Nanobody variants against an Rrf2 family transcriptional regulator

The target is an Rrf2 family transcriptional regulator from Desulfovibrionales.

Target sequence: MKLSAKSRYASRILLDLALHNEGVPHRVNDISERTGITVPFIEQIIKPLKHAGMVASKRGAAGGHQLNRSAKDITLGDIVRVMEGSVELSACLSDPKLCGRTENCLTRAAWQRATDAMLRELDTITLAELAKGAPNCCQLAEDYFDRNQPL

Starting nanobody, numbered sequentially along the chain: QVQLVESGGGLVQPGGSLRLSCAASGFTFDSDYISATGWFRQAPGQGLEAVAAISRSGRYTYYADSVKGRFTISRDNSKNTLYLQMNSLRAEDTAVYYCAARTMPESPDSPPETYWGQGTLVTVSS

Predicted structure:
Amino acid sequence: MKLSAKSRYASRILLDLALHNEGVPHRVNDISERTGITVPFIEQIIKPLKHAGMVASKRGAAGGHQLNRSAKDITLGDIVRVMEGSVELSACLSDPKLCGRTENCLTRAAWQRATDAMLRELDTITLAELAKGAPNCCQLAEDYFDRNQPL
Amino acid sequence: QVQLVESGGGLVQPGGSLRLSCAASGFTFDSDYISATGWFRQAPGQGLEAVAAISRSGRYTYYADSVKGRFTISRDNSKNTLYLQMNSLRAEDTAVYYCAARTMPESPDSPPETYWGQGTLVTVSS
């Protein structure tokens, strides 16, 4: 199993909002410049985050996006659930009829245990904790350039 | 065809100044698909180090702690050229300096890419 780009970018967008939580909405262009994510992609990512109540949006000239929950109440597990819909190591966990056997798939319980363990670990990592380890907002270029990227 | 060409390197004494240039062709530094452009350096026997970067609009800049206050990144969009003004140079600034540009992902499955120049040597020696 591999987390989609949506989950990774949702985490970056939410972290940006947490680091700049000044009580006012942030314009999408400013979020784009700080995160390095295109405006259309940010808007695509924000949509499910709004539906889940993590982000609030305001229209108009003073509009933008901001956190709608405390950063201490948002976990990586919450983000992954919103962005991925369901998180399973095997397709038959989400739809038992996809298992090639009856409802008594012999390995289903093992895959469910592994999935639950992964989600429990992700649920221990809050946005507030990530924000404490992050440099100030002026680390934009470090997000753009990977020091280990091959030449 | 994308190309980045650095120039302005050379030999300079400690305390001196140099201005590096990076001319781009095949894309523009202010393109919507570019997230940031910047300078990296690699000293002999060392790894690659990020030195400075500037966002697409120029509104956000980054400097490594080792160069803050001494180096200034800038860009001239009419010439499609990125600059690094290096003042108060020290022996530890000796390195090959690379210009780089990083793309933005347009979709969830498009990874960002980095365009690199060939490098220009800066030697700071008395």

All structures and binding effects described here are computed, not measured.

1. Predicted affinity after replacing Y with H at position 62, in CDR2, stands below that of the starting design. The tyrosine rests against target A141, whereas the histidine variant cannot be placed reliably on the target. A smaller, more polar ring may suit this spot less well, but there are no dependable new contacts to judge from. The starting sequence remains the working design.

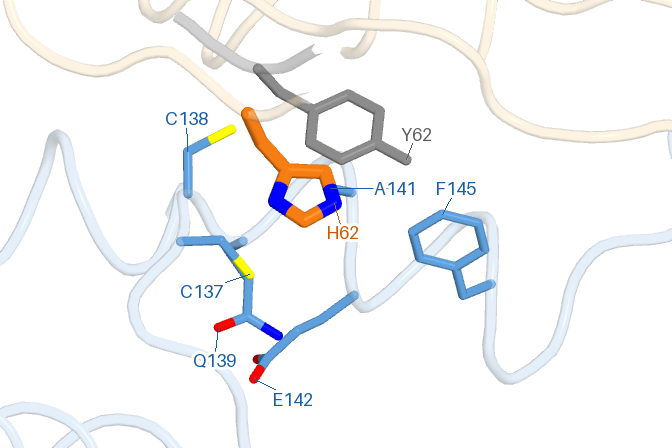
Y to H at position 62 near target A141 and F145, with the old side chain gray, the new one orange and target residues blue. These views use one predicted model apiece and draw its polar contacts as dashes; a bond that most other predictions lack is treated as absent in the text.

2. Y to M at position 60 (CDR2) with R to V at position 102 (CDR3) is predicted to bind worse. Binder Y60 lies against target E33 and R34, while R102 touches target Y144 and F145 and hydrogen-bonds to the Y144 backbone. Valine's side chain cannot make that bond, but the variant has no trustworthy pose and neither replacement can be blamed alone. Both are dropped.

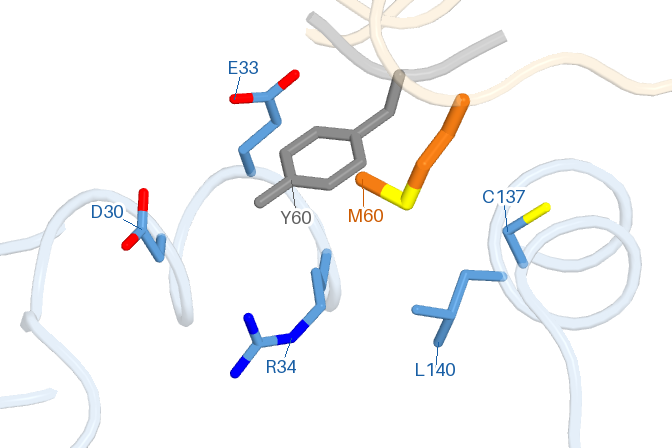
Y to M at position 60, with target D30, E33 and R34.

3. With T to S at position 37, in CDR1, modelled affinity stays about where it was. Either side chain only grazes target F145, so the lost methyl group probably contributes little. Binder Y60 gains a hydrogen bond and packing with target D30, to no evident benefit. The working design keeps threonine.

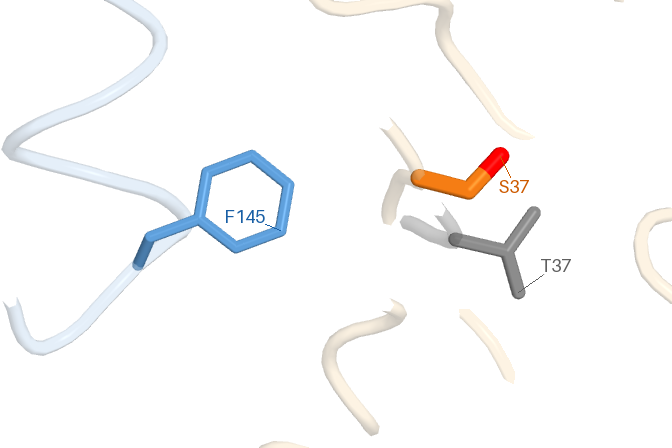
T to S at position 37, beside target F145.

4. The variant with A to V at position 36 (CDR1) and R to S at position 56 (CDR2) shows reduced predicted binding. Beforehand, binder A36 sits against target Y144 and F145, and R56 just reaches target E33. Afterwards the binding arrangement is uncertain, so contacts cannot show which replacement is responsible. Neither is kept.

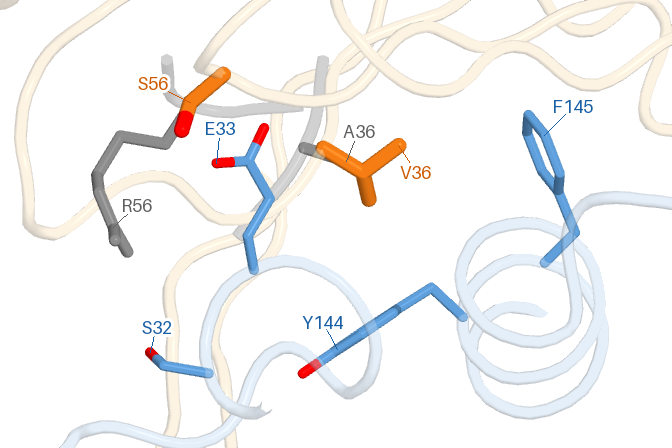
A to V at position 36 and R to S at position 56, with target E33, Y144 and F145.

5. Computed affinity after A to I at position 36 stands roughly level with that of the working design. Isoleucine meets the same target rings as alanine, Y144 and F145, while binder R102 loses its contact with F145. The extra bulk may merely trade one contact for another, and it is not carried forward.

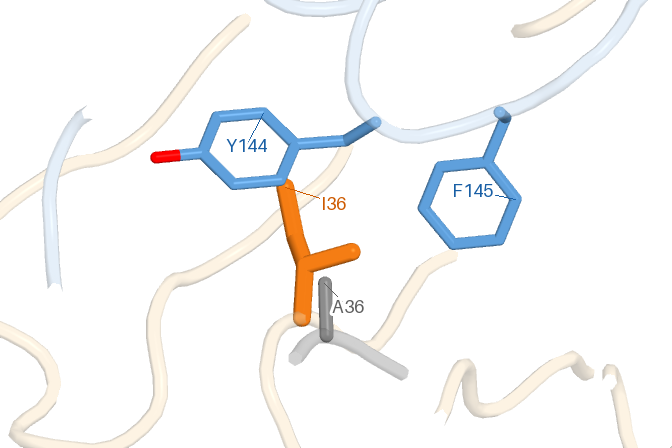
A to I at position 36, with target Y144 and F145.

6. For A to F at position 36, the prediction is better binding. Phenylalanine retains target Y144 and F145 and also reaches R34. Elsewhere, binder Y98 meets target P150, binder P105 forms a backbone hydrogen bond with target T38, and binder E106 settles against T38 too. The gain may therefore reflect better seating of CDR3 as well as the larger ring. This becomes the working design.

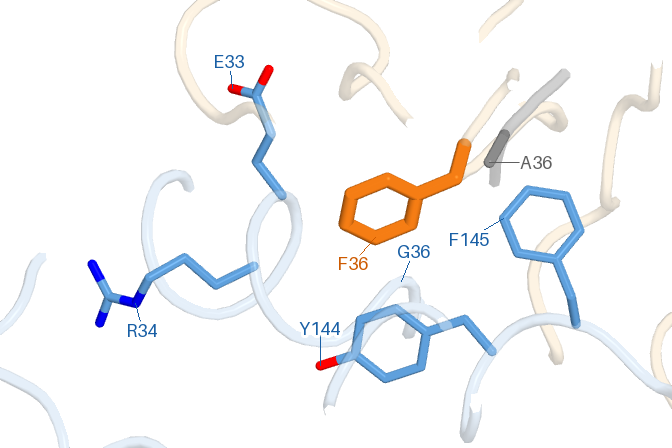
A to F at position 36, with target R34, Y144 and F145.

7. With P to I at position 105, in CDR3, predicted affinity rises sharply. Proline touches target Y9 and I37 and makes the backbone bond with T38. Isoleucine preserves these, reaches target F41 and adds a backbone bond with target G36, although binder Y62 loses touch with target C138. Unlike proline, isoleucine has a backbone NH to donate, which plausibly lets CDR3 pair more fully with the target loop. The replacement joins F36 in the working design.

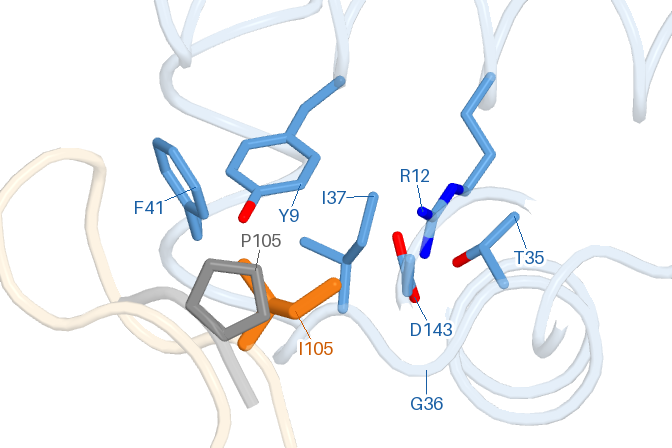
P to I at position 105, with target Y9, G36, I37 and F41.

8. The variant with Y to S at position 62 shows essentially unchanged predicted binding. In this background the tyrosine only brushes target R34, and serine is similarly marginal at target C137. The ring seems dispensable here, so the earlier histidine result need not mean that tyrosine is required. Y62 stays.

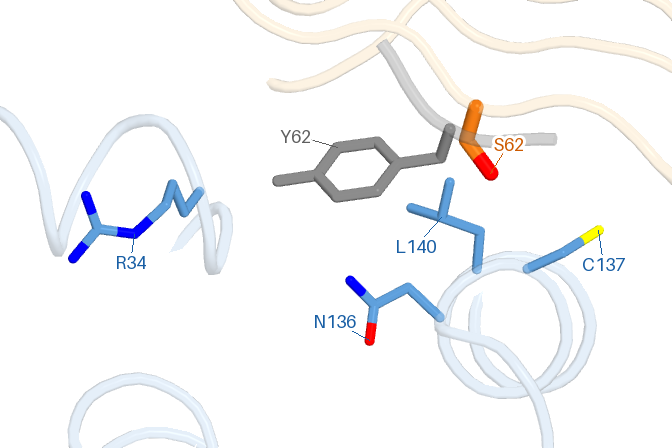
Y to S at position 62, with target R34 and C137.

9. Modelled affinity after R to L at position 59, in CDR2, is about level with that of the working design. Arginine forms salt bridges with target D30 and E33, while leucine scarcely reaches E33. The bridges apparently add little, perhaps because pairing surface charges costs them their interactions with water. R59 is retained.

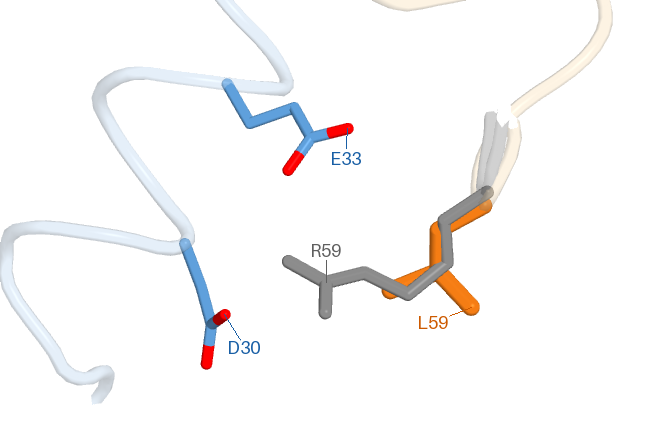
R to L at position 59, with target D30 and E33.

10. F back to A at position 36, together with P to E at position 108 in CDR3, is predicted to bind better. Phenylalanine, by now against target R34 and L140, gives way to alanine against target C138. Binder position 108 moves from target K6 and F41 to A5 and K6. Glutamate may suit the nearby lysine's positive charge, though no salt bridge appears. The whole binder also shifts, and neither replacement can take sole credit. Both enter the working design.

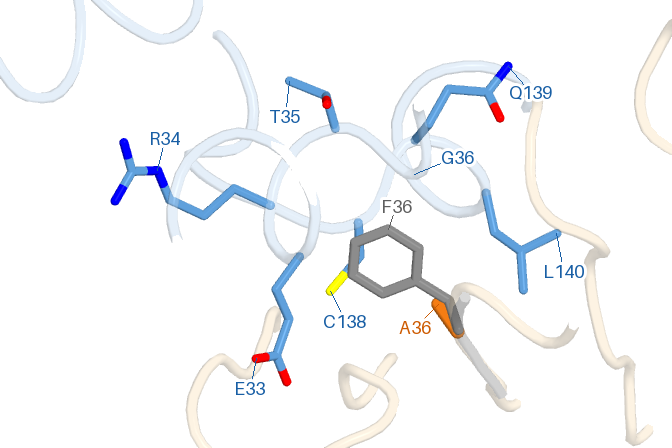
F to A at position 36, with target R34, C138 and L140.

11. With R to Y at position 102 and I to T at position 105, computed affinity falls steeply. Binder R102, though near the like-charged target R12, contacts target L140 and forms a salt bridge with D143. Tyrosine instead lies against target Y144 and N148 in an altered pose. Threonine keeps isoleucine's partners and backbone bonds, which points toward position 102 as the cause, but that replacement is not tested alone. The pair is discarded.

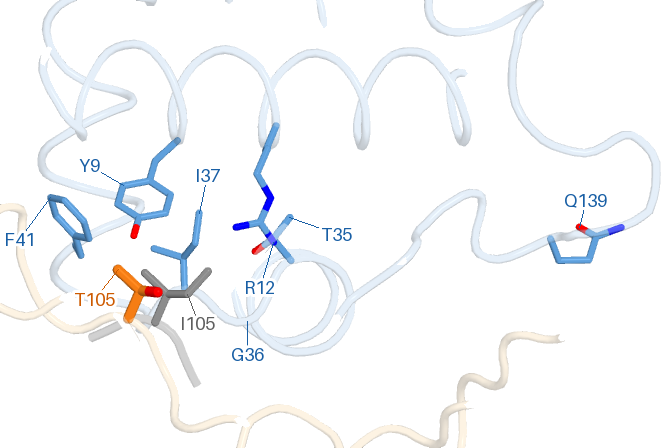
I to T at position 105, with target Y9, G36, I37 and F41.

12. The variant with S to M at position 107, in CDR3, shows much the same predicted binding. Both residues merely skim target Y9 and F41, so the longer hydrophobic chain seems to find nothing to fill. Binder E108 picks up a contact with target F41 without apparent effect. Serine remains.

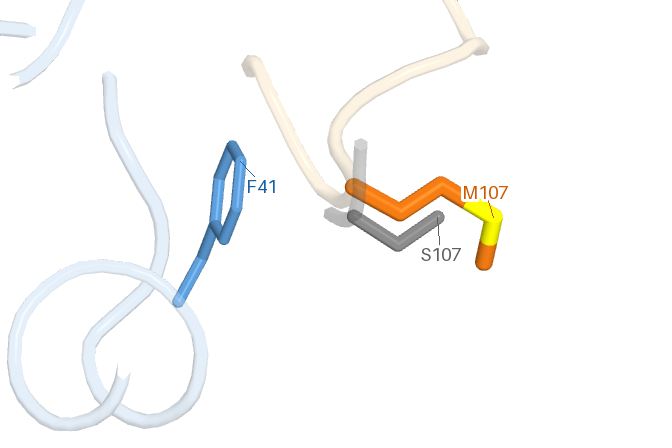
S to M at position 107, near target F41.

13. Predicted affinity after I to S at position 105 and E to N at position 108 stands about level with that of the working design. Serine loses target F41 but keeps Y9, I37 and the backbone bonds, and adds a hydrogen bond to Y9. Asparagine holds target A5 and K6, reaches F41 and hydrogen-bonds to the K6 backbone. The replacements may compensate for each other, or backbone pairing may matter more at 105 than hydrophobic bulk. Neither is adopted.

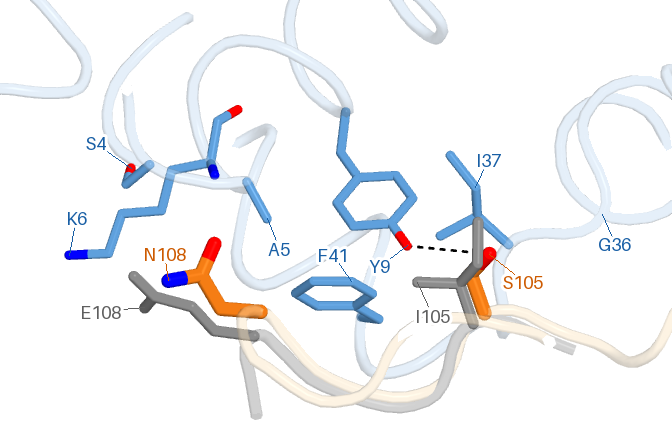
I to S at position 105 and E to N at position 108, with target A5, K6, Y9 and F41.

14. For I to Y at position 54 (CDR2) with P to M at position 112 (CDR3), the prediction is weaker binding. Position 54 stays at the fringe of target C138, and position 112 trades a faint contact with target Y9 for one with D143. Binder R102 even gains a hydrogen bond to the target Q139 backbone. These contacts do not explain the loss, and the working design is unchanged.

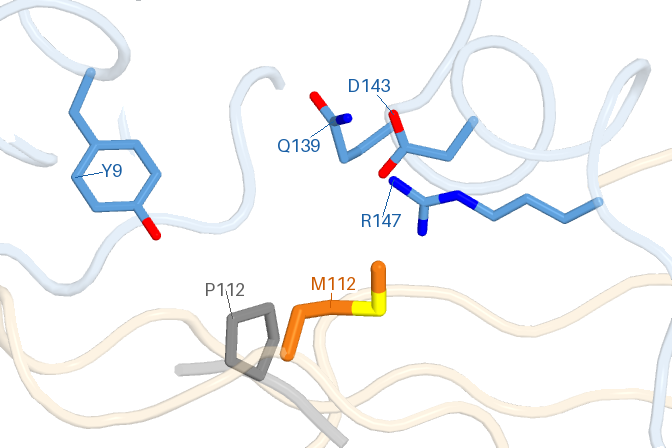
P to M at position 112, with target Y9, Q139 and D143.

15. With R to K at position 56, expected affinity stays about the same. The positive charge is conserved and either residue makes only glancing contact with target E33, consistent with a peripheral role. Arginine is kept.

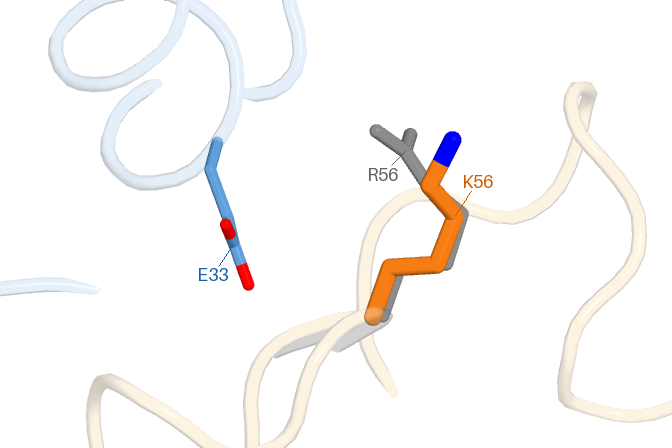
R to K at position 56, beside target E33.

16. The variant with S to A at position 35 (CDR1) and S to T at position 55 (CDR2) shows no clear change in predicted binding. Alanine loosens the contact with target G36. Threonine, which shares serine's hydroxyl group, preserves the packing and hydrogen bond with target E33. Neither is carried forward.

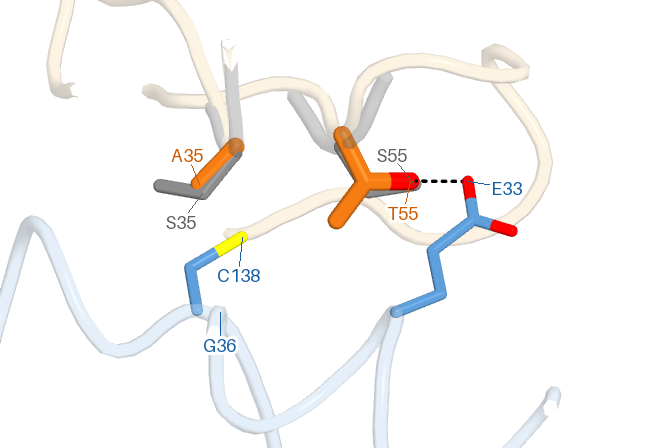
S to A at position 35 and S to T at position 55, with target E33 and G36.

The best design overall is variant 10. It differs from the start by P to I at position 105 and P to E at position 108, has a confidently modelled interface, and is predicted to bind far better.

Final sequence: QVQLVESGGGLVQPGGSLRLSCAASGFTFDSDYISATGWFRQAPGQGLEAVAAISRSGRYTYYADSVKGRFTISRDNSKNTLYLQMNSLRAEDTAVYYCAARTMIESEDSPPETYWGQGTLVTVSS

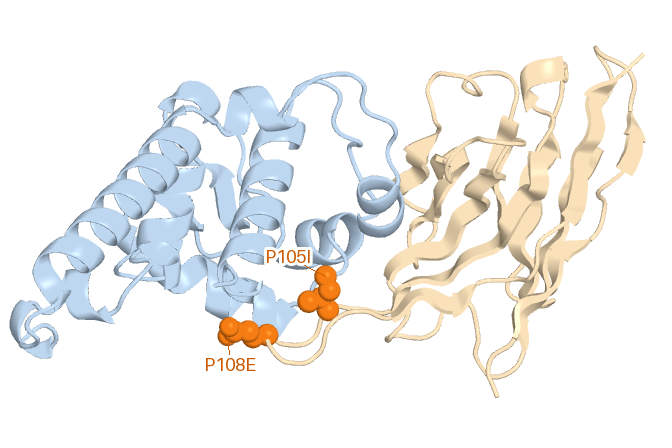
The final complex, with the target pale blue, the binder pale orange and side chains that differ from the start as orange spheres.

The predictions favor a CDR3 whose backbone pairs with target G36 and T38, with binder M104 and E106 lying alongside. Position 105 appears to need a backbone NH. Isoleucine supplies one while covering target Y9, I37 and F41, and serine is tolerated together with N108. At 108, glutamate or asparagine fits beside target A5 and K6, although each is tested only in a pair. Arginine looks worth keeping at 102, opposite target D143.

In CDR2, the modelled interface uses hydroxyl groups: binder S55 and S57 bond to target E33, and Y60 to target D30 and R34. Hydrophobic framework residues F40, L48 and W116 cover target Y144. Binder position 36 depends on context, with phenylalanine helping in the starting pose and alanine serving in the final one. The predictions argue against proline at 105, histidine at 62 in the starting background, and the tested pairs that remove R102, combine V36 with S56, or combine Y54 with M112. They show nothing gained from the single replacements at 37, 56, 59 and 107.